Shaping an antibody against a Streptomyces carboxymuconolactone decarboxylase family protein

We start with an antibody Fv, a VH and VL pair, whose loops sit against a patch of helices and loops on our target, a carboxymuconolactone decarboxylase family protein from Streptomyces. The structures and binding effects here are a computer model's best guesses, and none has been measured.

Here is the target: MRLPYPRPEDHPEPLKEVPPLNLFRAFGNAPAYTGGLIDLGLVGLGKLVLTPRQRELLILDTATSTGSAYVTQAHVPFGQAVGITGEQASFIRQREPLPGPFLPEEAALLAVGRELLQSATCTGEAIQRAHLLCGARAVTETLILVGYYRLVCGFANALDVEPDGKSTHMLPYAS

And here is the starting design: VH: EVQLVQSGAEVKKPGASVKVSCKASGYTFTDSAIHWVRQAPGQGLEWMGRINANNGGTNYAQKFQGRVTMTRDTSISTAYMELSRLRSDDTAVYYCARGWGKYWGQGTLVTVSS VL: QSVLTQPPSVSEAPRQRVTISCSGSSSDIGSYILHWYQQLPGKAPKLLIYYGDERPAGVSDRFSGSKSGTSASLAISGLQSEDEADYYCAAYNWIIRTSVFGGGTKLTVL

The predicted pose of the binder on its target:
């Protein structure tokens, strides 16, 4: 990593009851942001109308779009737990054009995410199609989730955050 | 050295409330959450909830939601657990623990009897 | 809502090795940080293992933990009479910040 991780004695409170992921440790160098960044990520794990599968598709597509090895490695197993097939993961990894081997609603959400990442905006057509298929809450959540993971991926890339080793922690989607 | 010192044993009637204190020393109080765990006679450990000592945020076990209130006073490094509408099956030893429980209070016996 | 299942009791001879299991429900379980506690009669619990396999300073290396999927194990080698205690696993769901204890396992050293 391009900066030192904070010493354990310097860990802000939000780090003390979470898995010691290298990303979280790196957030700890900015104590004022640490809790907010972790909490925003936790919203994406349990409090959305986006299904767990839809979330993991968007996260993996964002990570591969930004070239984040850290987020990609962390989320491949999460994607498998929610039914993303090896073929679907490979399609995302190779940056193949949509719709690919995805349901229409999945492809519509992925299209919104890809446009946001490419242009920092979306066409009215992409938003309208995703709205029609998935509803306004799902589209709004997609924009926020993709934006959040763009931030996380950029942070991890900029600091060369090291991949996590094998962990004793349970997976978020427990299988 | 880290210490958690709890208030003394209490005897309560059904329908009353009890407030147990947990005074911490030997560390920066706001650096760790305080967890509350109880144990009825002859029974196992039961997690009740936690409080973030820095911002006061709480999370409770569903069983106690609506009956338990956890607070803290950072000026005296003290956490509190209040359990209302007591029943005889609330008779237990109540523990506070720092973080993941490397350090525990000595326990407070609360007896609920008519 | 998660339930952690432990055997109610285990026994083994002195100087032998014993394993205590802890398994979780497979339904809607978030991420768990797993810990193990020892409780001697009349005493407060004592942390033995945290994060599934790490020992706090002062805990003998006779105690070890492992975790796979939704289950975990505590192993105690070189059993001694002072190891007779109740042993609890606990799972902390760090996503919703709630915890649950297993039912506990009474260890007898025969």
């Amino acid at each position: 990593m391009r900066l030192p991780y904070p010493r354990p004695e310097d860990h802000p409170e939000p780090l003390k009851e979470v898995p010691p992921l290298n990303l979280f440790r790196a957030f700890g160098n900015a104590p004022a942001y640490t809790g907010g960044l972790i909490d925003l990520g936790l919203v994406g794990l349990g409090k959305l109308v986006l299904t767990p599968r839809q979330r993991e598709l968007l996260i993996l597509d964002t990570a591969t779009s930004t070239g984040s090895a850290y987020v990609t490695q962390a989320h491949v197993p999460f994607g498998q737990a929610v039914g993303i097939t090896g073929e679907q993961a490979s399609f995302i990894r190779q940056r193949e054009p949509l719709p690919g081997p995805f349901l229409p609603e999945e492809a519509a959400l992925l299209a919104v995410g890809r446009e946001l990442l490419q242009s920092a905006t979306c066409t009215g057509e992409a938003i309208q199609r995703a709205h029609l298929l998935c509803g306004a809450r799902a589209v709004t959540e997609t924009l926020i989730l993709v934006g959040y993971y763009r931030l996380v991926c950029g942070f991890a890339n900029a600091l060369d955050v090291e991949p996590d080793g094998k962990s004793t922690h349970m997976l978020p989607y427990a299988s | 050295e880290v210490q958690l010192v709890q208030s003394g044993a209490e005897v309560k009637k059904p329908g009353a409330s009890v407030k147990v204190s947990c005074k911490a020393s030997g560390y920066t109080f706001t650096d760790s959450a305080i967890h509350w765990v109880r144990q009825a006679p002859g029974q196992g450990l039961e997690w009740m909830g936690r409080i973030n000592a820095n911002n006061g945020g709480t999370n409770y076990a569903q069983k106690f939601q609506g009956r338990v209130t956890m607070t803290r006073d950072t000026s005296i490094s003290t956490a509190y657990m209040e359990l209302s509408r007591l029943r005889s099956d609330d008779t237990a030893v109540y523990y506070c623990a720092r973080g993941w429980g490397k350090y525990w209070g000595q326990g407070t016996l609360v007896t609920v009897s008519s | 809502q998660s339930v952690l299942t432990q055997p109610p009791s285990v026994s083994e001879a002195p100087r032998q090795r014993v394993t205590i299991s802890c398994s979780g429900s497979s339904s809607d379980i978030g991420s768990y940080i797993l810990h193990w506690y020892q409780q001697l009669p009349g005493k407060a619990p004592k942390l033995l293992i945290y994060y599934g396999d790490e020992r706090p300073a002062g805990v003998s290396d006779r105690f070890s933990g492992s975790k796979s999927g939704t289950s975990a194990s505590l192993a105690i080698s070189g059993l001694q009479s002072e190891d007779e205690a109740d042993y609890y696993c606990a799972a902390y769901n760090w996503i919703i910040r709630t915890s649950v204890f297993g039912g506990g396992t009474k260890l007898t050293v025969l």

Numbering runs sequentially along each chain. Antibody residues are marked VH or VL, and unmarked ones belong to the target.

VH faces a charged helical stretch. VH R50 forms salt bridges with E13 and E17, VH N52 hydrogen bonds to E13, and VH H35 and VL Y92 do the same to E17. VH W100 lies against K16 and E17, while VH D31 makes a backbone hydrogen bond with K16.

VL covers greasier ground. VL I33 rests on V18 and P19, and VL W94 spans those residues plus F24 and L42. VL Y51 meets P20 and the backbone of V18, VL I95 reaches L42, L45 and P172, and VL R97 pairs with D39.

We begin with VH H35Q/VL W94D. In this variant, predicted recognition of the target is far poorer. The histidine bonded to E17 and the tryptophan covered a hydrophobic patch, but now the antibody cannot be placed reliably. A carboxylate would seem ill suited to that patch, though this pair cannot tell us how the blame divides.

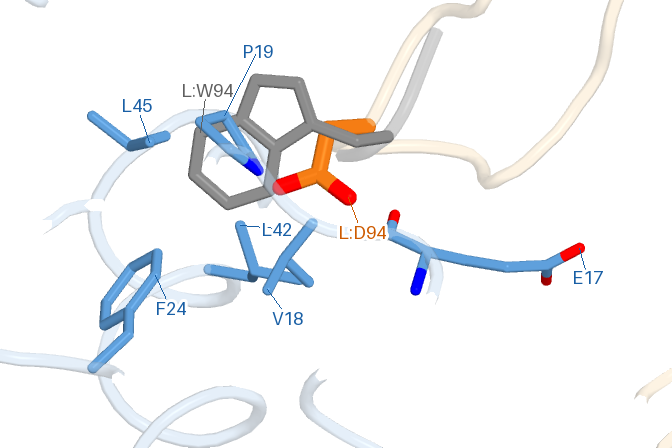
VL W94D is laid onto the earlier pose near target V18, P19, F24 and L42, with the old side chain gray, the new one orange and target residues blue. These views use one predicted model apiece and draw its polar contacts as dashes; only those that persist from model to model count as bonds in the text.

The VL D53Y replacement is predicted to compromise affinity. This CDR-L2 aspartate has no lasting contact with the target, and the tyrosine version has no dependable pose, so the contacts leave the loss unexplained.

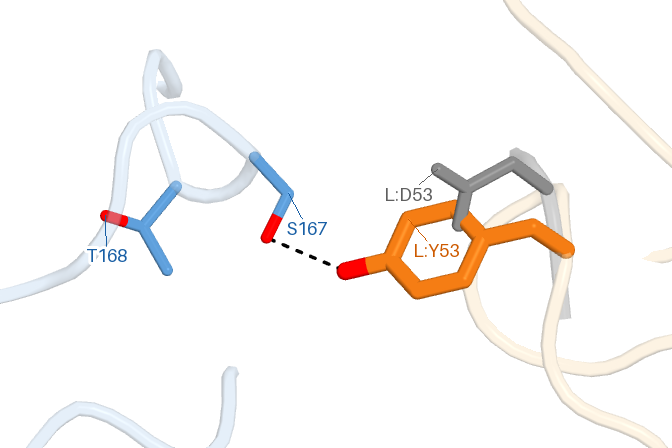
VL D53Y is shown with target S167 and T168.

Per the model, VL G30E probably lowers affinity. The CDR-L1 glycine only grazes L171, and with glutamate the placement becomes uncertain. Perhaps the loop needs glycine's flexibility, or a charge is unwelcome beside leucine.

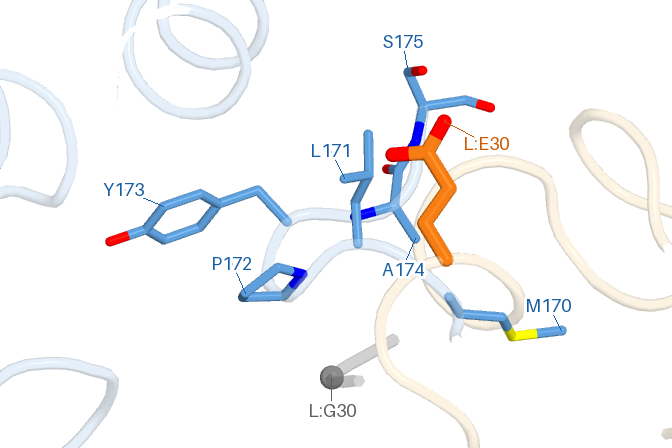
VL G30E is laid onto the earlier pose beside target M170 through S175.

Under VL W94H, computed binding is far worse. This time the CDR-L3 tryptophan changes alone, and its fit over V18, P19, F24 and L42 gives way to an uncertain pose. A smaller, more polar ring presumably cannot cover that hydrophobic surface. We still hold the starting design.

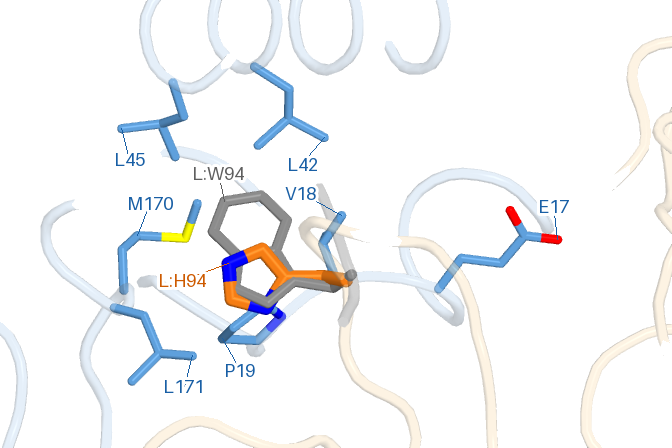
VL W94H is shown with target V18, P19, L42 and L45.

In the VH G99S variant, predicted recognition is better. The CDR-H3 glycine merely brushed E17, whereas serine hydrogen bonds to E13. The pose shifts too: VH S32 now bonds to and rests against E13, and VH R98 forms a salt bridge with it. VH D31 gives up its bond to K16, and VL I95 leaves L42. The fuller engagement of E13 seems to outweigh those losses, and this becomes the best design so far.

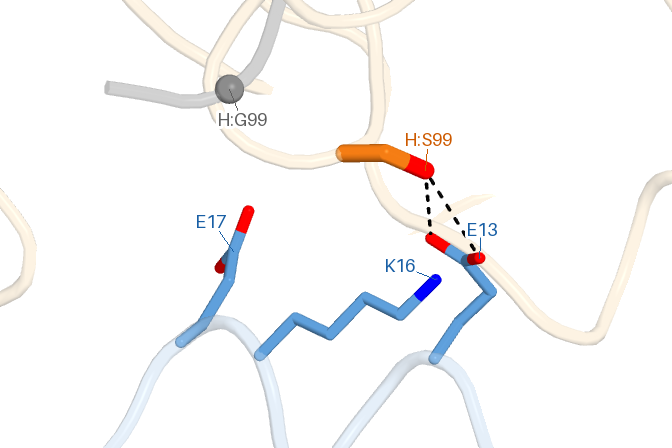
VH G99S is shown with target E13, K16 and E17.

The VL R97Y replacement is expected to compromise affinity severely. The CDR-L3 arginine formed a salt bridge with D39, and with tyrosine no trustworthy pose emerges. A neutral ring cannot supply that charge pairing, which is the likely problem.

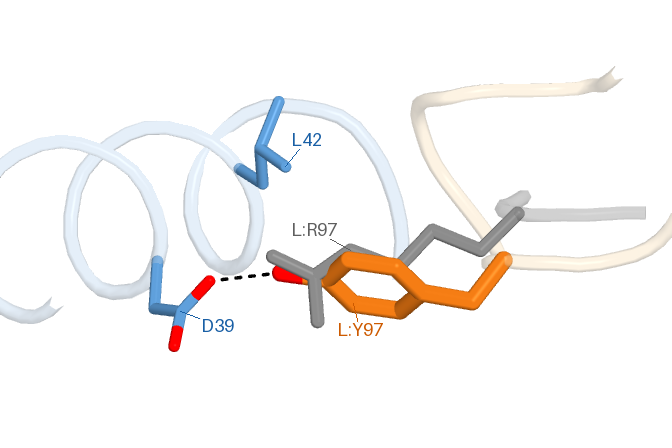
VL R97Y is shown with target D39 and L42.

Per the model, VH W100R probably boosts affinity a great deal. Like the tryptophan, this CDR-H3 arginine lies along K16 and hydrogen bonds to its backbone, and next door VH S99 gains a bond to K16. That is a modest change for so large a gain, so the positive charge may also help near the acidic E13 and E17. We carry it forward with VH G99S.

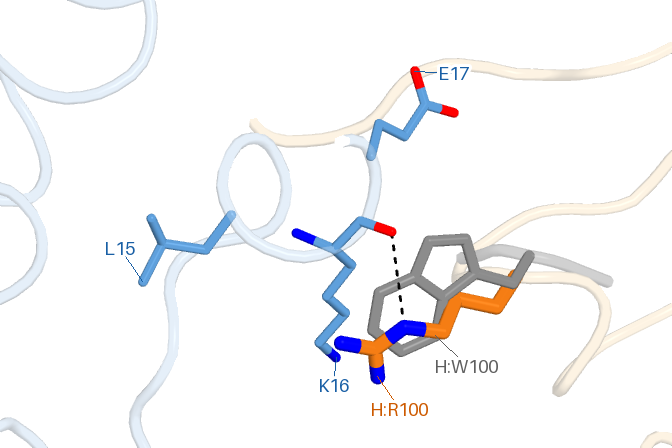
VH W100R is shown with target L15, K16 and E17.

Under VH D31R, modelled binding is worse. The CDR-H1 aspartate skims E13 and P14, and arginine adds only glancing contact with P31 and A32. Elsewhere, VL R97 loses a salt bridge to E17 that it makes in the best design so far. Adding positive charge is apparently not enough when it finds no partner.

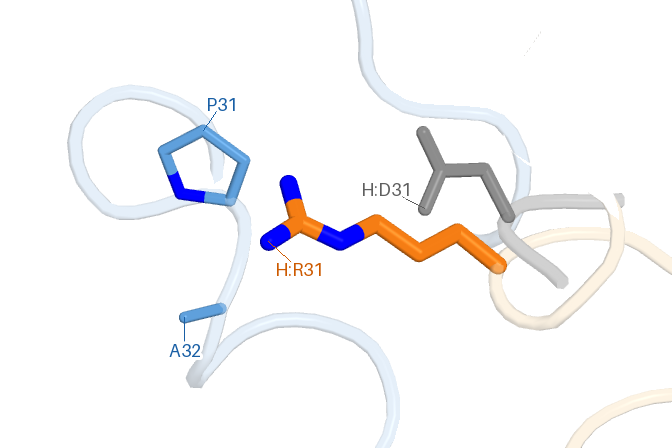
VH D31R is shown with target P31 and A32.

In the VL I33L variant, predicted recognition is about the same. Leucine keeps this CDR-L1 position against V18 and P19 and also reaches E17. A hydrophobic side chain of equal size seems to serve as well, and with no clear gain we keep isoleucine.

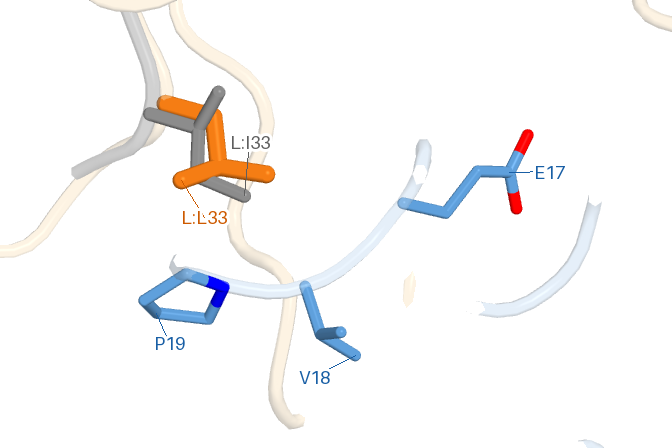
VL I33L is shown with target E17, V18 and P19.

The VH R100E replacement sharply reduces predicted affinity. Glutamate still leans on K16, but loses the backbone bond and puts a negative charge near E13. VH S99 lets go of K16, VL R97 lets go of E17, and VH R98 ends up near the like-charged K16. Some new packing on E13 and E17 does not rescue it, which supports the idea that charge matters here.

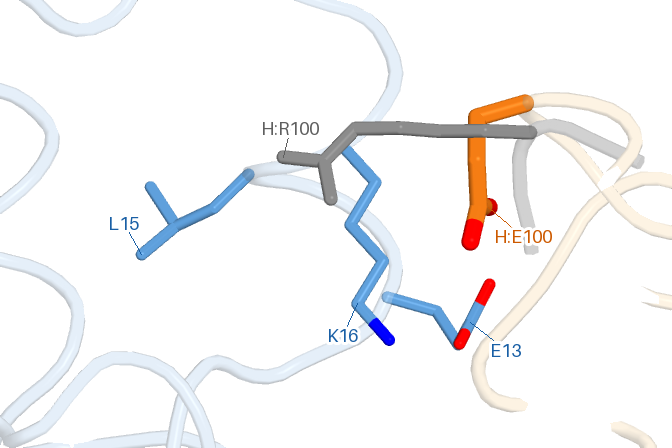
VH R100E is shown with target E13, L15 and K16.

Per the model, VL I33S/Y51P probably lowers affinity greatly. The isoleucine covered V18 and P19, while the CDR-L2 tyrosine touched P20 and bonded to the backbone of L15 and V18. The variant has no reliable placement. Serine offers little hydrophobic surface and proline may distort its loop, so either could be responsible.

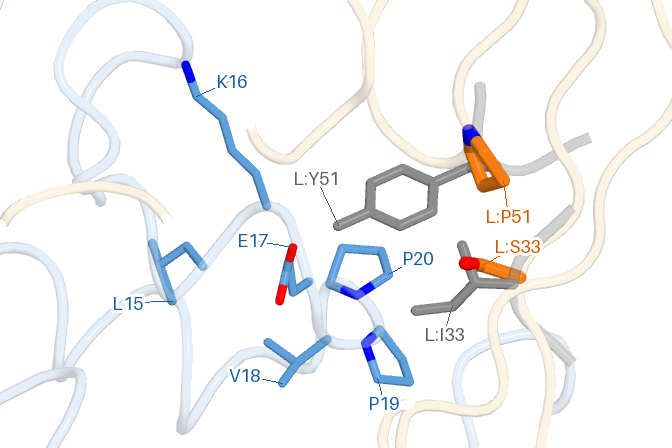
VL I33S/Y51P is laid onto the earlier pose beside target L15 through P20.

Under VH D31R/S99V, computed binding is far worse. The arginine again only skims the target, and VL R97 again loses E17. Valine rests on K16 but cannot make serine's hydrogen bonds to E13 and K16. Since VH D31R alone costs less, losing the hydroxyl probably adds to the damage.

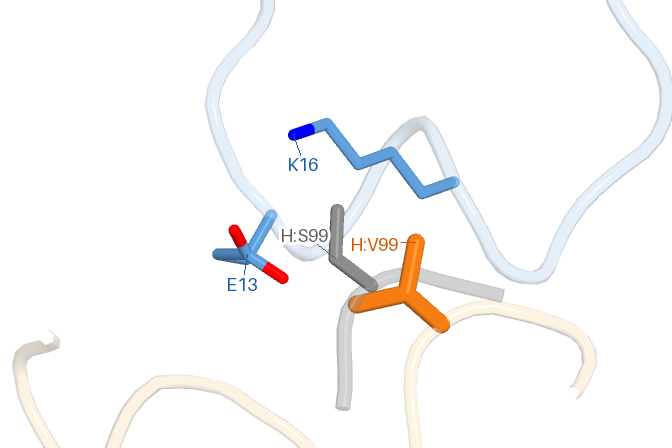
VH S99V is shown with target E13 and K16.

In the VH S99K/VL W94F variant, predicted recognition is far poorer. The serine bonded to E13 and K16, and the tryptophan covered its hydrophobic patch, by now including M170. The new pose is too uncertain to read. Lysine may be too long or phenylalanine too small, but neither is tested alone.

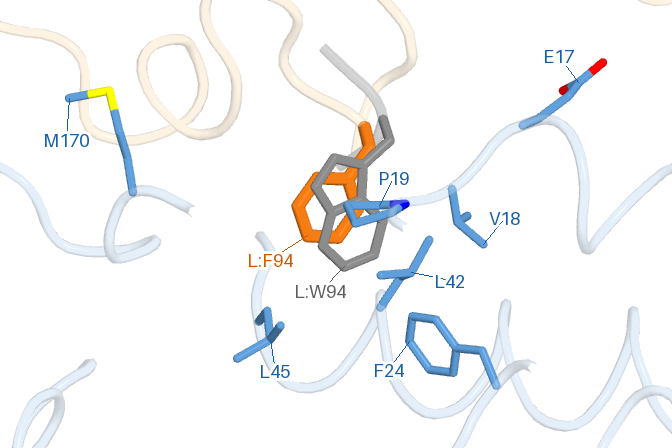
VL W94F is shown with target V18, P19, F24, L42 and M170.

The VL I33A replacement is predicted to compromise affinity badly. Where isoleucine lay on V18 and P19, alanine makes no lasting contact, and the bridge from VL R97 to E17 also goes. Given that leucine is tolerated, this position appears to need enough hydrophobic bulk to reach the target's loop.

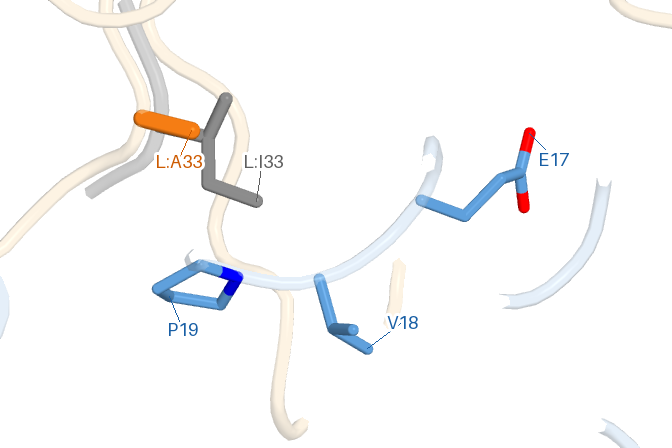
VL I33A is shown with target E17, V18 and P19.

Per the model, VH R100D/G101M probably lowers affinity steeply. Aspartate stays against K16 but loses the backbone bond and sits near the like-charged E13. The bonds from VH S99 to K16 and VL Y92 to E17 disappear. Methionine, like the glycine before it, has no steady contact. The resemblance to VH R100E points toward the acid, although methionine could also affect the loop.

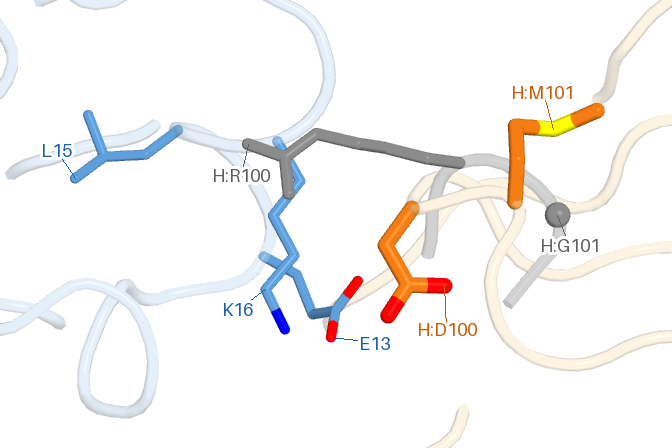
VH R100D/G101M is shown with target E13, L15 and K16.

Under VH H35Y/VL Y92V, modelled binding is better. Both original residues hydrogen bonded to E17. Now the new CDR-H1 tyrosine bonds to it, while the CDR-L3 valine has no steady hold on the target. Perhaps shrinking one side chain makes room for enlarging the other, but the contacts alone do not explain the gain. The pair goes forward together into the best design so far.

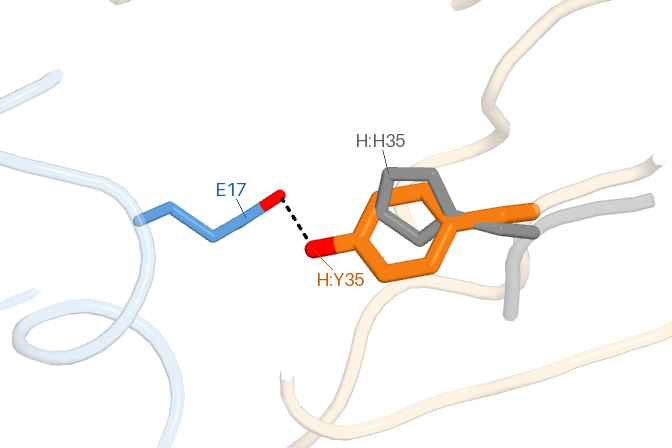
VH H35Y is shown with target E17.

In the VL Y51L variant, predicted recognition is essentially intact. Leucine stays on P20 but gives up the bonds to the backbone of L15 and V18, and VL Y32 and VL I33 lose contacts with H169. Those interactions seem dispensable here, perhaps because the packing on P20 remains. With nothing gained, we keep tyrosine.

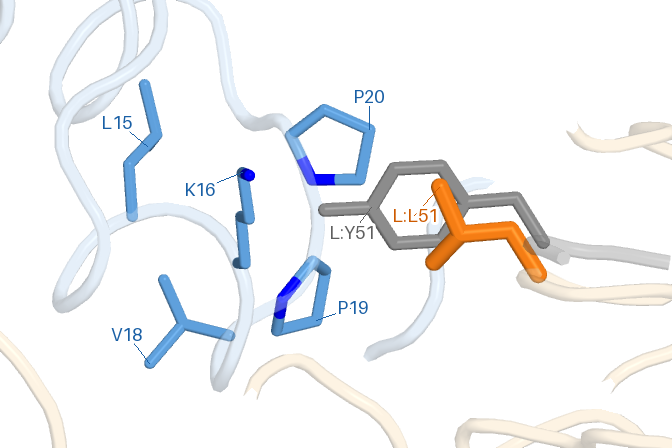
VL Y51L is shown with target L15, V18, P19 and P20.

The best design overall therefore carries VH H35Y/G99S/W100R and VL Y92V. It is predicted to bind far better than the starting design, with a confidently modelled interface.

Here is its sequence: VH: EVQLVQSGAEVKKPGASVKVSCKASGYTFTDSAIYWVRQAPGQGLEWMGRINANNGGTNYAQKFQGRVTMTRDTSISTAYMELSRLRSDDTAVYYCARSRGKYWGQGTLVTVSS VL: QSVLTQPPSVSEAPRQRVTISCSGSSSDIGSYILHWYQQLPGKAPKLLIYYGDERPAGVSDRFSGSKSGTSASLAISGLQSEDEADYYCAAVNWIIRTSVFGGGTKLTVL

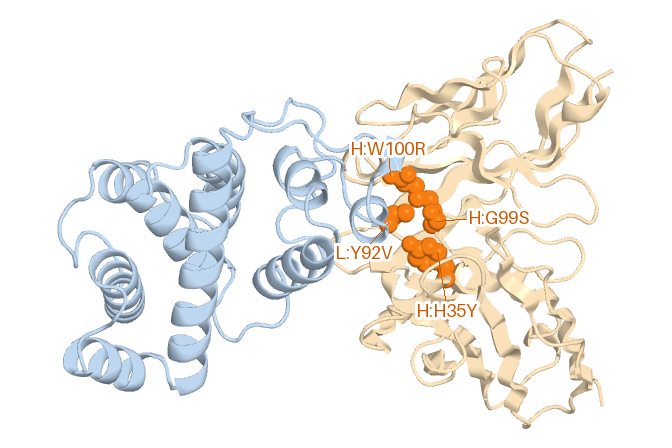
The whole final complex is shown with the target pale blue, the antibody pale orange and the side chains that differ from the start as orange spheres.

So what does this target want? Along its charged helix, the predictions favor hydrogen bond donors and well-placed positive charges: VH R98 at E13, the small hydroxyl of VH S99 at E13 and K16, and VH R100 along K16. E17 is held by VH R50, by VH Y35 (favored in company with VL V92), and by VL R97, which also pairs with D39.

On the hydrophobic surface, they favor tryptophan at VL 94 over V18, P19, F24 and L42, isoleucine or leucine at VL 33, and tyrosine or leucine at VL 51 against P20. CDR-L1 and CDR-L3 complete the interface along H169 to L171.

They argue against an acid at VH 100, a smaller polar residue at VL 94, a tiny one at VL 33, and trading VL R97 for tyrosine. Nor do they reward the larger side chains tried at the fringe, at VH 31, VL 30 and VL 53.